# Side-chain changes in a minibinder against a Dehalococcoidia thioredoxin-like protein

A methionine at the end of a β-strand, next to a glycine, offered a flexible hydrophobic side chain at the site studied here. It belonged to the target, a thioredoxin-like fold domain-containing protein from a Dehalococcoidia bacterium, whose sequence as used may represent a single domain.

Target sequence: MAQRELYLYVVDGCETCQRARARLESCKTIAARGTLVVRSLSEPSTKRPAALVGVPSVMLEGEIIAMGTPDCCAVGALLAAMDRE

Starting binder sequence: HNNIYISAKEFKEEMGLSDEDARKIVKKSPKKMRELYELWKSGKISENQTMIRANKEFVKASKKEKLEVALAILALAALFLESGQNYYFYFDFN

All structures, and all gains, losses and neutral effects described here, were computed rather than measured.

The 94-residue binder began with two contact regions. Its fourth helix lay against the target methionine, Met67, and the loop containing target Ala51, Val53 and Gly54. Binder residues 84–91 formed a loop that approached target Thr16, Arg19 and Thr69, followed by a strand that paired with the backbone of target Val53 and Val55. Each step changed one binder residue in the parent, meaning the best design at that point.

## Step 1: p.Tyr88Phe

Binder Tyr88, in the pairing strand, rested against target Val11 and Cys14 and made backbone hydrogen bonding with Val55. Removing its hydroxyl group was predicted to strengthen binding, and the variant became the parent. Phe88 kept the same partners. Either ring could cover this nonpolar patch, and the contacts did not explain the gain.

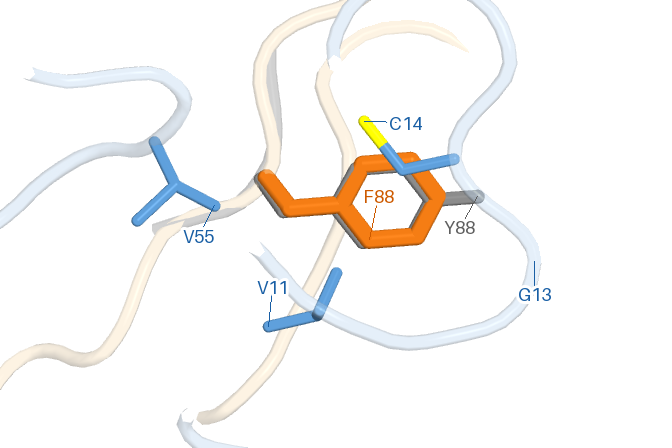
Binder p.Tyr88Phe beside target Val11, Gly13, Cys14 and Val55, with the old side chain gray, the new one orange and target residues blue. Here and below, any dashes link polar atoms that lie close in one sampled model; the text counts only contacts that most of the models share.

## Step 2: p.Asn48Ser

Asn48, on the binder's fourth helix, touched target Met67 and hydrogen-bonded to the backbone of Met67 and Thr69. With serine here, predicted affinity was higher, and the change was carried forward. Ser48 retained only the bond to Met67. Elsewhere, binder Ile52 reached target Ile65, and binder Gln85 gained a hydrogen bond to the Thr69 side chain. The shorter residue may have let its neighbors settle more favorably.

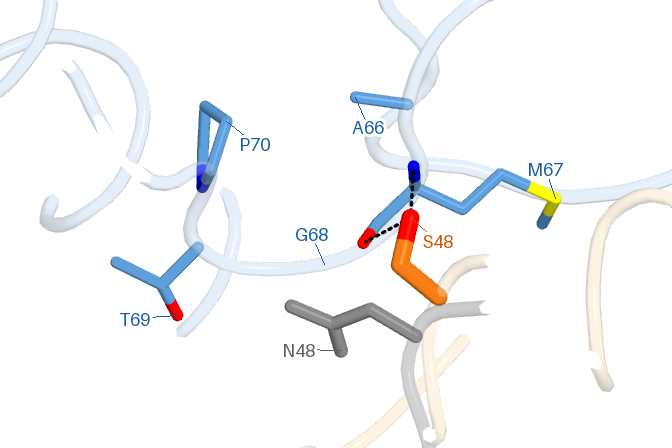
Binder p.Asn48Ser with target Ala66, Met67, Gly68, Thr69 and Pro70.

## Step 3: p.Asn55His

Farther along the helix, binder Asn55 sat against target Val53 and Met67 and hydrogen-bonded to the Gly54 backbone. Histidine was predicted to weaken binding greatly and was not kept. His55 bonded instead to the backbone of target Ala51 and Val53 and packed against those residues, Leu52 and Ile64, leaving Gly54 and Met67. The rigid ring probably fitted poorly in a space suited to a compact amide, despite finding new partners.

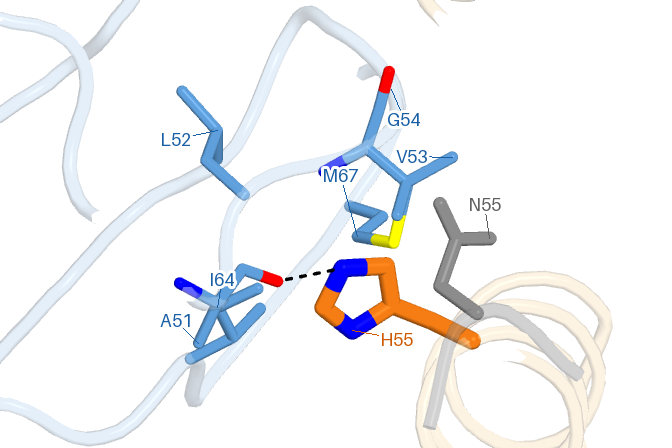
Binder p.Asn55His with target Ala51, Leu52, Val53, Gly54, Ile64 and Met67.

## Step 4: p.Tyr87Asn

Tyr87, in the binder loop just before the strand, lay over target Met67 and Gly68. Predicted affinity was much lower with asparagine, so the parent stood. Asn87 only grazed target Thr16, Val55, Pro56 and Gly68. Glycine leaves its backbone accessible to a flat ring, and the small polar replacement apparently could not cover that surface or reach the methionine.

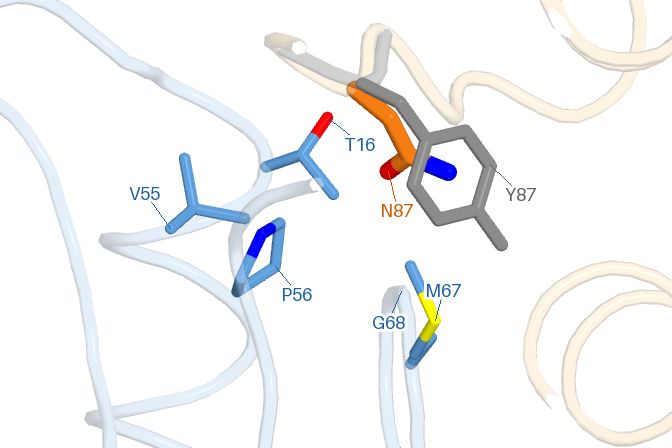
Binder p.Tyr87Asn with target Thr16, Val55, Pro56, Met67 and Gly68.

## Step 5: p.Phe88His

Binder Phe88 covered target Val11 and Cys14 while its backbone paired with Val55. A change to histidine left predicted affinity about the same, and phenylalanine was retained. His88 preserved all these interactions, which suggested that a smaller, more polar ring could serve on this patch.

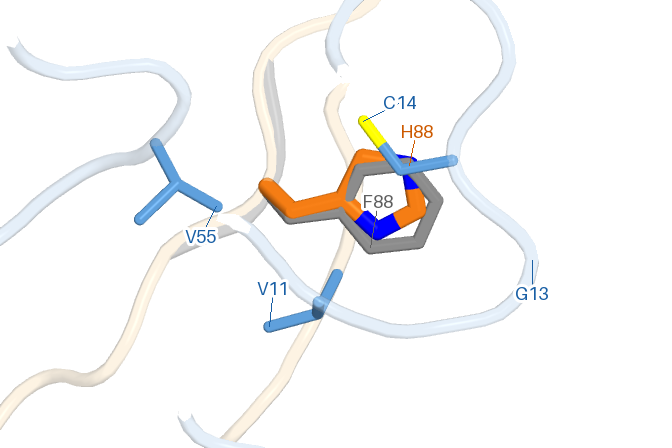
Binder p.Phe88His with target Val11, Gly13, Cys14 and Val55.

## Step 6: p.Gln85Val

In the binder loop, Gln85 hydrogen-bonded to both the backbone and the side chain of target Thr69. Valine was predicted to have little effect on binding and was not adopted. Val85 gave up those bonds and leaned against target Thr16. The new packing may have offset the lost polar interactions, whose net value is often small when water can replace them.

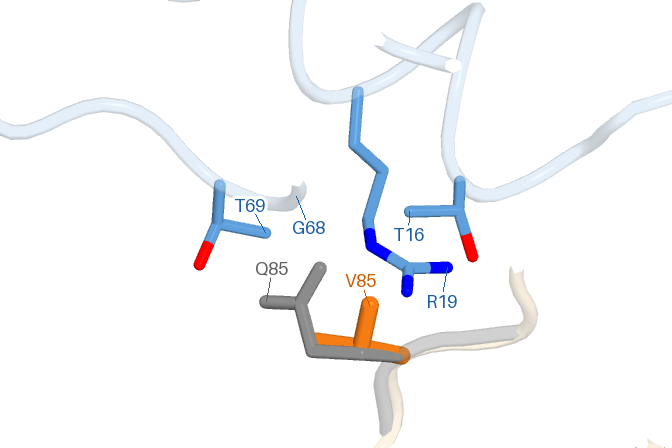
Binder p.Gln85Val with target Thr16, Arg19, Gly68 and Thr69.

## Step 7: p.Gln85Asn

Binder Gln85, still bonded to target Thr69, was next shortened by one methylene group. This change was predicted to improve binding and gave a new parent. Asn85 packed against target Thr16, as valine had, while keeping a hydrogen bond to the Thr69 side chain. Binder Ile52 also gained contact with target Ile64. Combining packing and hydrogen bonding in one short side chain plausibly accounted for the advantage.

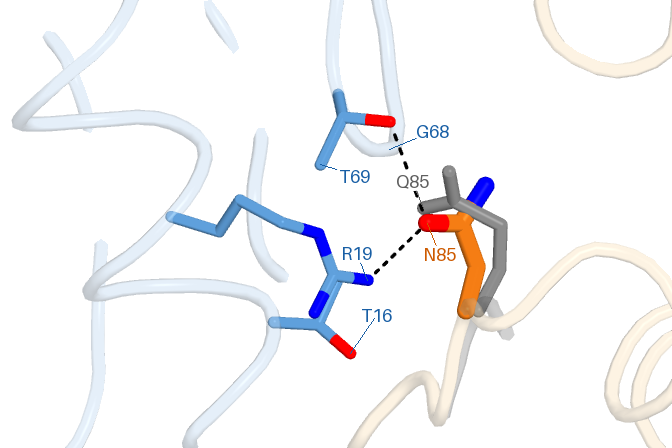
Binder p.Gln85Asn with target Thr16, Arg19, Gly68 and Thr69.

## Step 8: p.Phe89Asp

Phe89, in the binder strand, packed against target Val53 and Gly54. Aspartate was predicted to impair binding severely and was discarded. Asp89 made only glancing contact with target Arg48 and Val53, and the binder shifted. Binder Ser48, Ile52 and Asn55 lost their links to target Met67, Ile64 and Gly54, respectively. New contacts, including binder Tyr5 with target Leu41 and binder Ile73 with Val53, did not compensate. A charged group was probably a poor substitute for a ring on this nonpolar surface.

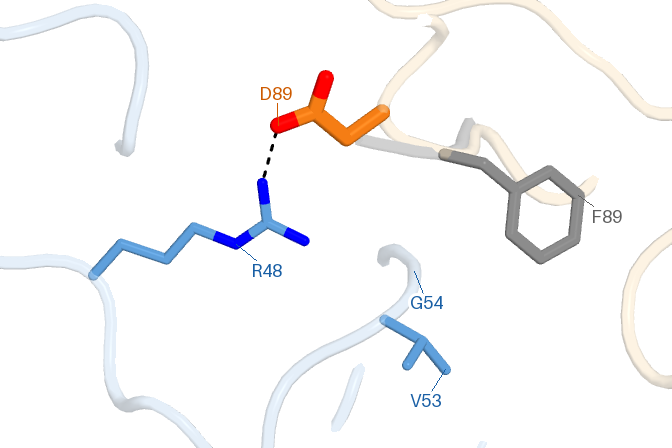
Binder p.Phe89Asp with target Arg48, Val53 and Gly54.

## Step 9: p.Ile52Val

From the helix, binder Ile52 spanned the target strand from Ile64 to Met67. Predicted affinity was essentially unchanged with valine, and isoleucine stayed. Val52 lost Ile65 but kept Ile64, Ala66 and Met67, while binder Asn55 added hydrogen bonds to the backbone of target Ala51 and Val53. A slightly smaller branched hydrophobe seemed sufficient here.

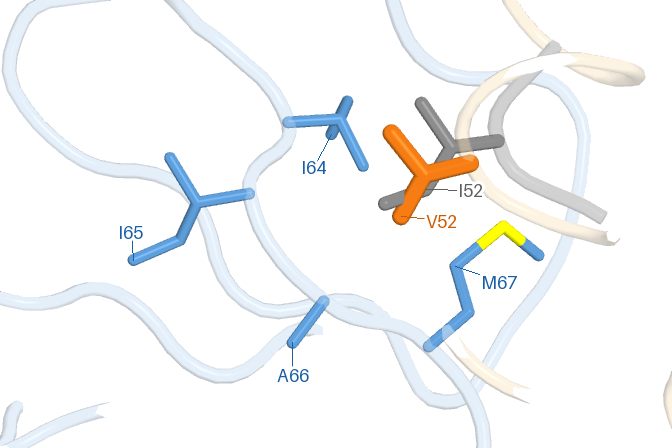
Binder p.Ile52Val with target Ile64, Ile65, Ala66 and Met67.

## Step 10: p.Gly84Tyr

Gly84, in the binder loop, hydrogen-bonded through its backbone to target Arg19. Introducing tyrosine was predicted to weaken binding sharply, and the parent was retained. Tyr84 lay against target Met67, without the Arg19 bond. Binder Tyr87 gained interactions with target Gly54, but binder Ser48 lost its bond to Met67, and binder Ile52 left target Ile64 and Ala66. The loop may have needed glycine's conformational freedom, or the added ring may have crowded the helix.

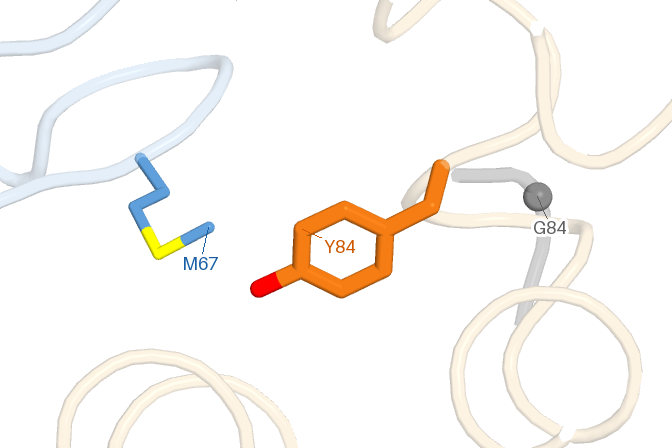
Binder p.Gly84Tyr near target Met67, with the old binder superimposed on the new pose.

## Step 11: p.Tyr87Thr

Binder Tyr87, which covered target Met67 and Gly68, was replaced by the β-branched threonine. The result was a far lower predicted affinity, and tyrosine remained. Thr87 packed against target Gly54 instead, and binder Asn55 lost its hydrogen bond to that glycine. Together with the asparagine variant, this suggested that short polar residues could not replace the reach and flat face of the ring.

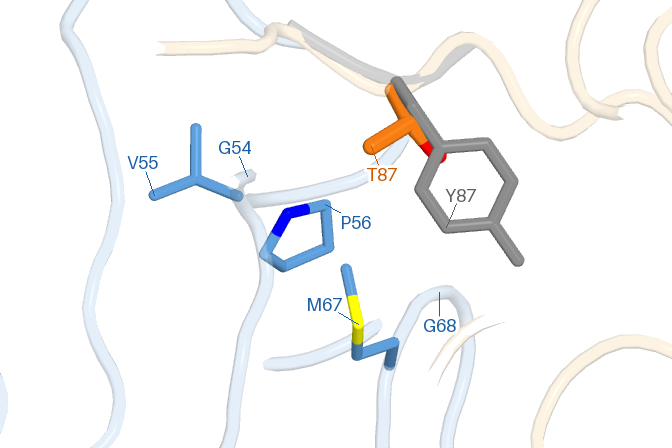
Binder p.Tyr87Thr with target Gly54, Val55, Pro56, Met67 and Gly68.

## Step 12: p.Phe58Trp

Phe58, on the binder helix, touched target Val53. Enlarging it to tryptophan was predicted to leave binding much as it was, so the change was not carried forward. Trp58 still met Val53, while binder Asn55 traded its Met67 contact for backbone hydrogen bonds to target Ala51 and Val53. There appeared to be room for the larger ring, but no further target residue for it to engage.

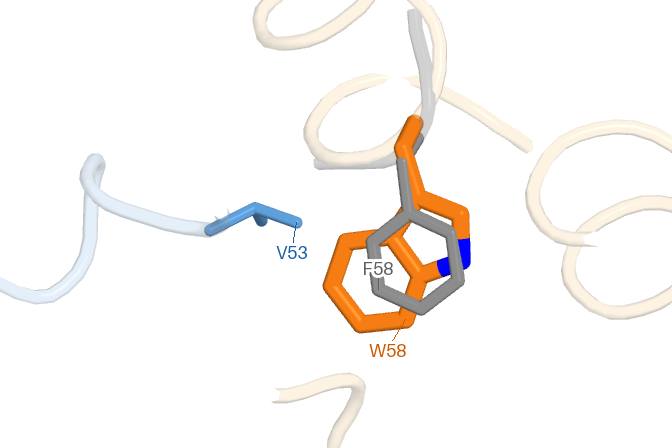
Binder p.Phe58Trp with target Val53.

## Step 13: p.Phe88Tyr

Binder Phe88, resting on target Val11 and Cys14 and paired with Val55, was returned to the original tyrosine. Predicted affinity hardly moved, and the parent kept phenylalanine. Tyr88 preserved these contacts and added a hydrogen bond to the target Gly13 backbone. The advantage of phenylalanine in step 1 thus did not recur in a parent carrying Ser48 and Asn85, arguing against any general penalty for the hydroxyl.

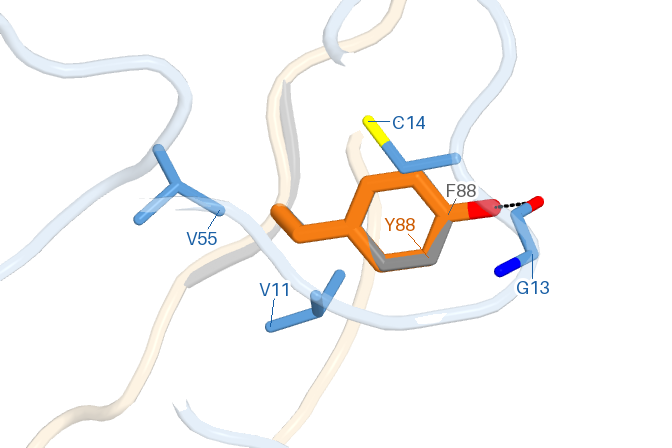
Binder p.Phe88Tyr with target Val11, Gly13, Cys14 and Val55.

## Step 14: p.Ser48Arg

Binder Ser48 linked the helix to the backbone of target Met67 by a hydrogen bond. Arginine was predicted to impair binding substantially and was set aside. Arg48 reached past Met67 to bond with the target Thr69 backbone and pack against Pro70. Binder Ile52 lost target Ile65, and binder Asn55 lost Met67, although it gained bonds to Ala51 and Val53. As serine had also outperformed asparagine, a short side chain probably allowed the helix to sit best.

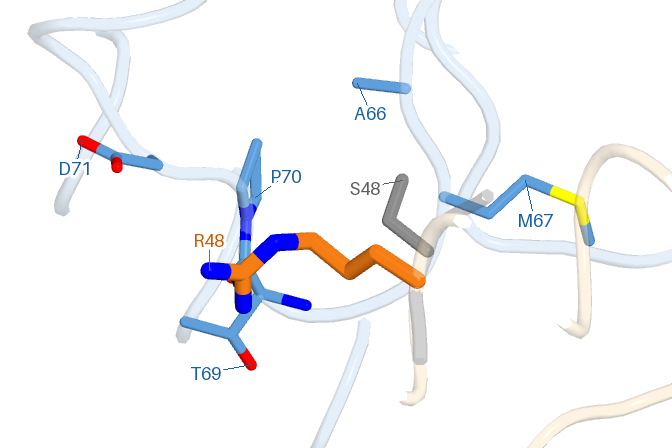
Binder p.Ser48Arg with target Ala66, Met67, Thr69, Pro70 and Asp71.

## Step 15: p.Phe88His

Histidine again replaced binder Phe88 over target Val11 and Cys14, this time in the parent containing Asn85. No appreciable change in binding was predicted, and the parent stayed the same. His88 maintained the packing and the backbone pairing with target Val55. These shared features seemed to matter more than the identity of the ring.

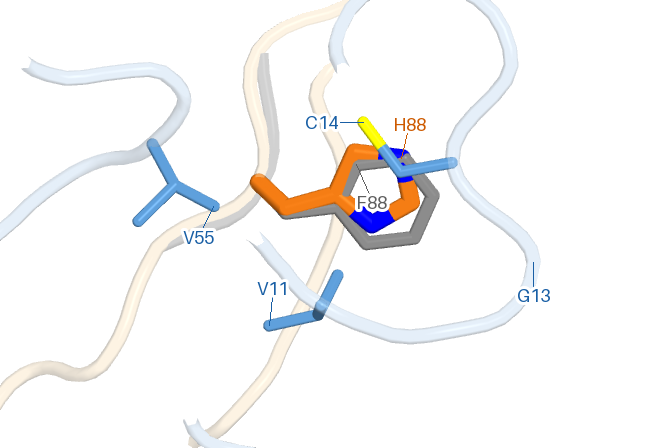
Binder p.Phe88His in the Asn85 background, with target Val11, Gly13, Cys14 and Val55.

## Step 16: p.Phe89Tyr

A hydroxyl was added to binder Phe89, the ring against target Val53 and Gly54. Predicted affinity was lower, though the loss was smaller than with aspartate, and the change was dropped. Tyr89 kept both partners, but binder Asn55 lost its bond to Gly54 and binder Val59 lost contact with target Ala51. The hydroxyl may have disturbed the adjacent helix, and both substitutions were consistent with a preference for a wholly nonpolar ring.

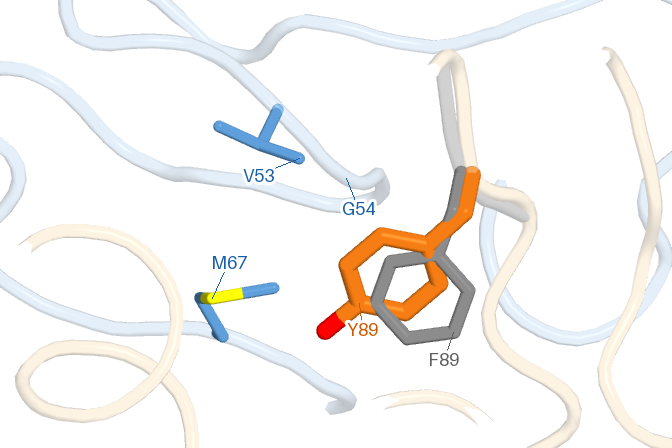
Binder p.Phe89Tyr with target Val53, Gly54 and Met67.

## Step 17: p.Met51Tyr

Met51, on the binder helix, packed against target Met67. With tyrosine, binding was predicted to weaken markedly, so methionine was kept. Tyr51 still touched Met67, but binder Ile52 lost target Ile64, and binder Asn55 exchanged its Gly54 bond for bonds to Ala51 and Val53. A rigid ring probably could not adapt to this space as flexible methionine did.

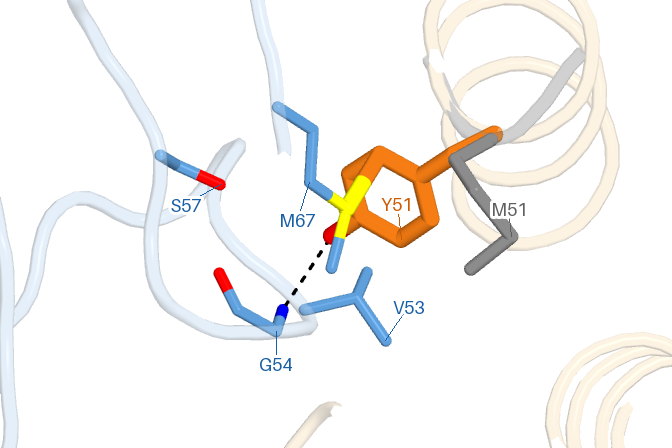
Binder p.Met51Tyr with target Val53, Gly54, Ser57 and Met67.

## Step 18: p.Phe91Ile

Phe91, in the binder strand, also rested on target Val53. Isoleucine was predicted to weaken binding and was not retained. Ile91 scarcely reached the valine. Binder Ile52 lost target Ile64, and binder Asn55 lost Met67 while gaining bonds to Ala51 and Val53. Hydrophobicity alone appeared insufficient without the length of the aromatic side chain.

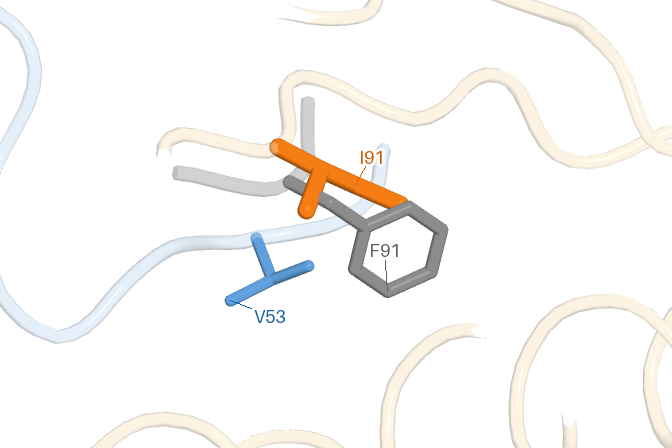
Binder p.Phe91Ile with target Val53.

## The resulting design

The best design overall was p.Asn48Ser/p.Gln85Asn/p.Tyr88Phe. Its predicted affinity was much higher than that of the starting binder, and its interface was modelled with confidence.

Final binder sequence: HNNIYISAKEFKEEMGLSDEDARKIVKKSPKKMRELYELWKSGKISESQTMIRANKEFVKASKKEKLEVALAILALAALFLESGNNYFFYFDFN

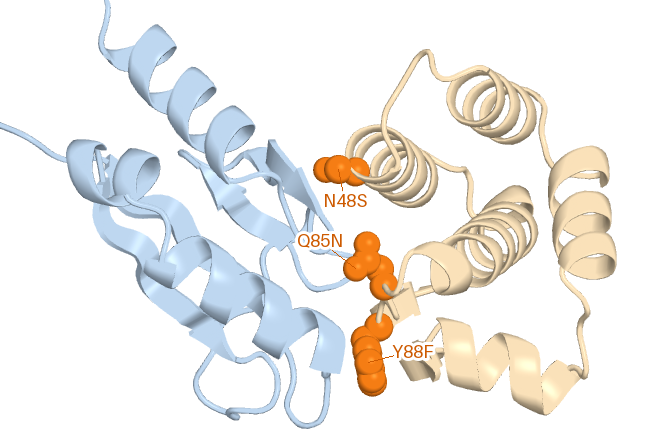
The whole final complex, with the target pale blue, the binder pale orange and side chains that differ from the start as orange spheres.

## What the predictions favored at this site

The predictions favored a strand paired with the backbone of target Val53 and Val55, through binder residues 90 and 88, with hydrophobic cover around target Val53 and Met67. Binder position 87 did best with tyrosine over Met67 and Gly68, and positions 89 and 91 with phenylalanine against Val53. Short polar residues at 87, charge or a hydroxyl at 89, and a shorter aliphatic residue at 91 were disfavored. Position 88, over target Val11 and Cys14, accepted every ring tried.

On the helix, the models preferred small serine at 48, flexible methionine at 51 and compact asparagine at 55. Bulkier replacements at each brought large predicted losses, even when they made new contacts. Position 52 tolerated isoleucine or valine, and position 58 phenylalanine or tryptophan. In the binder loop, the predictions favored keeping glycine at 84, rather than a bulky ring, and a short amide at 85 that could both pack against target Thr16 and hydrogen-bond to Thr69.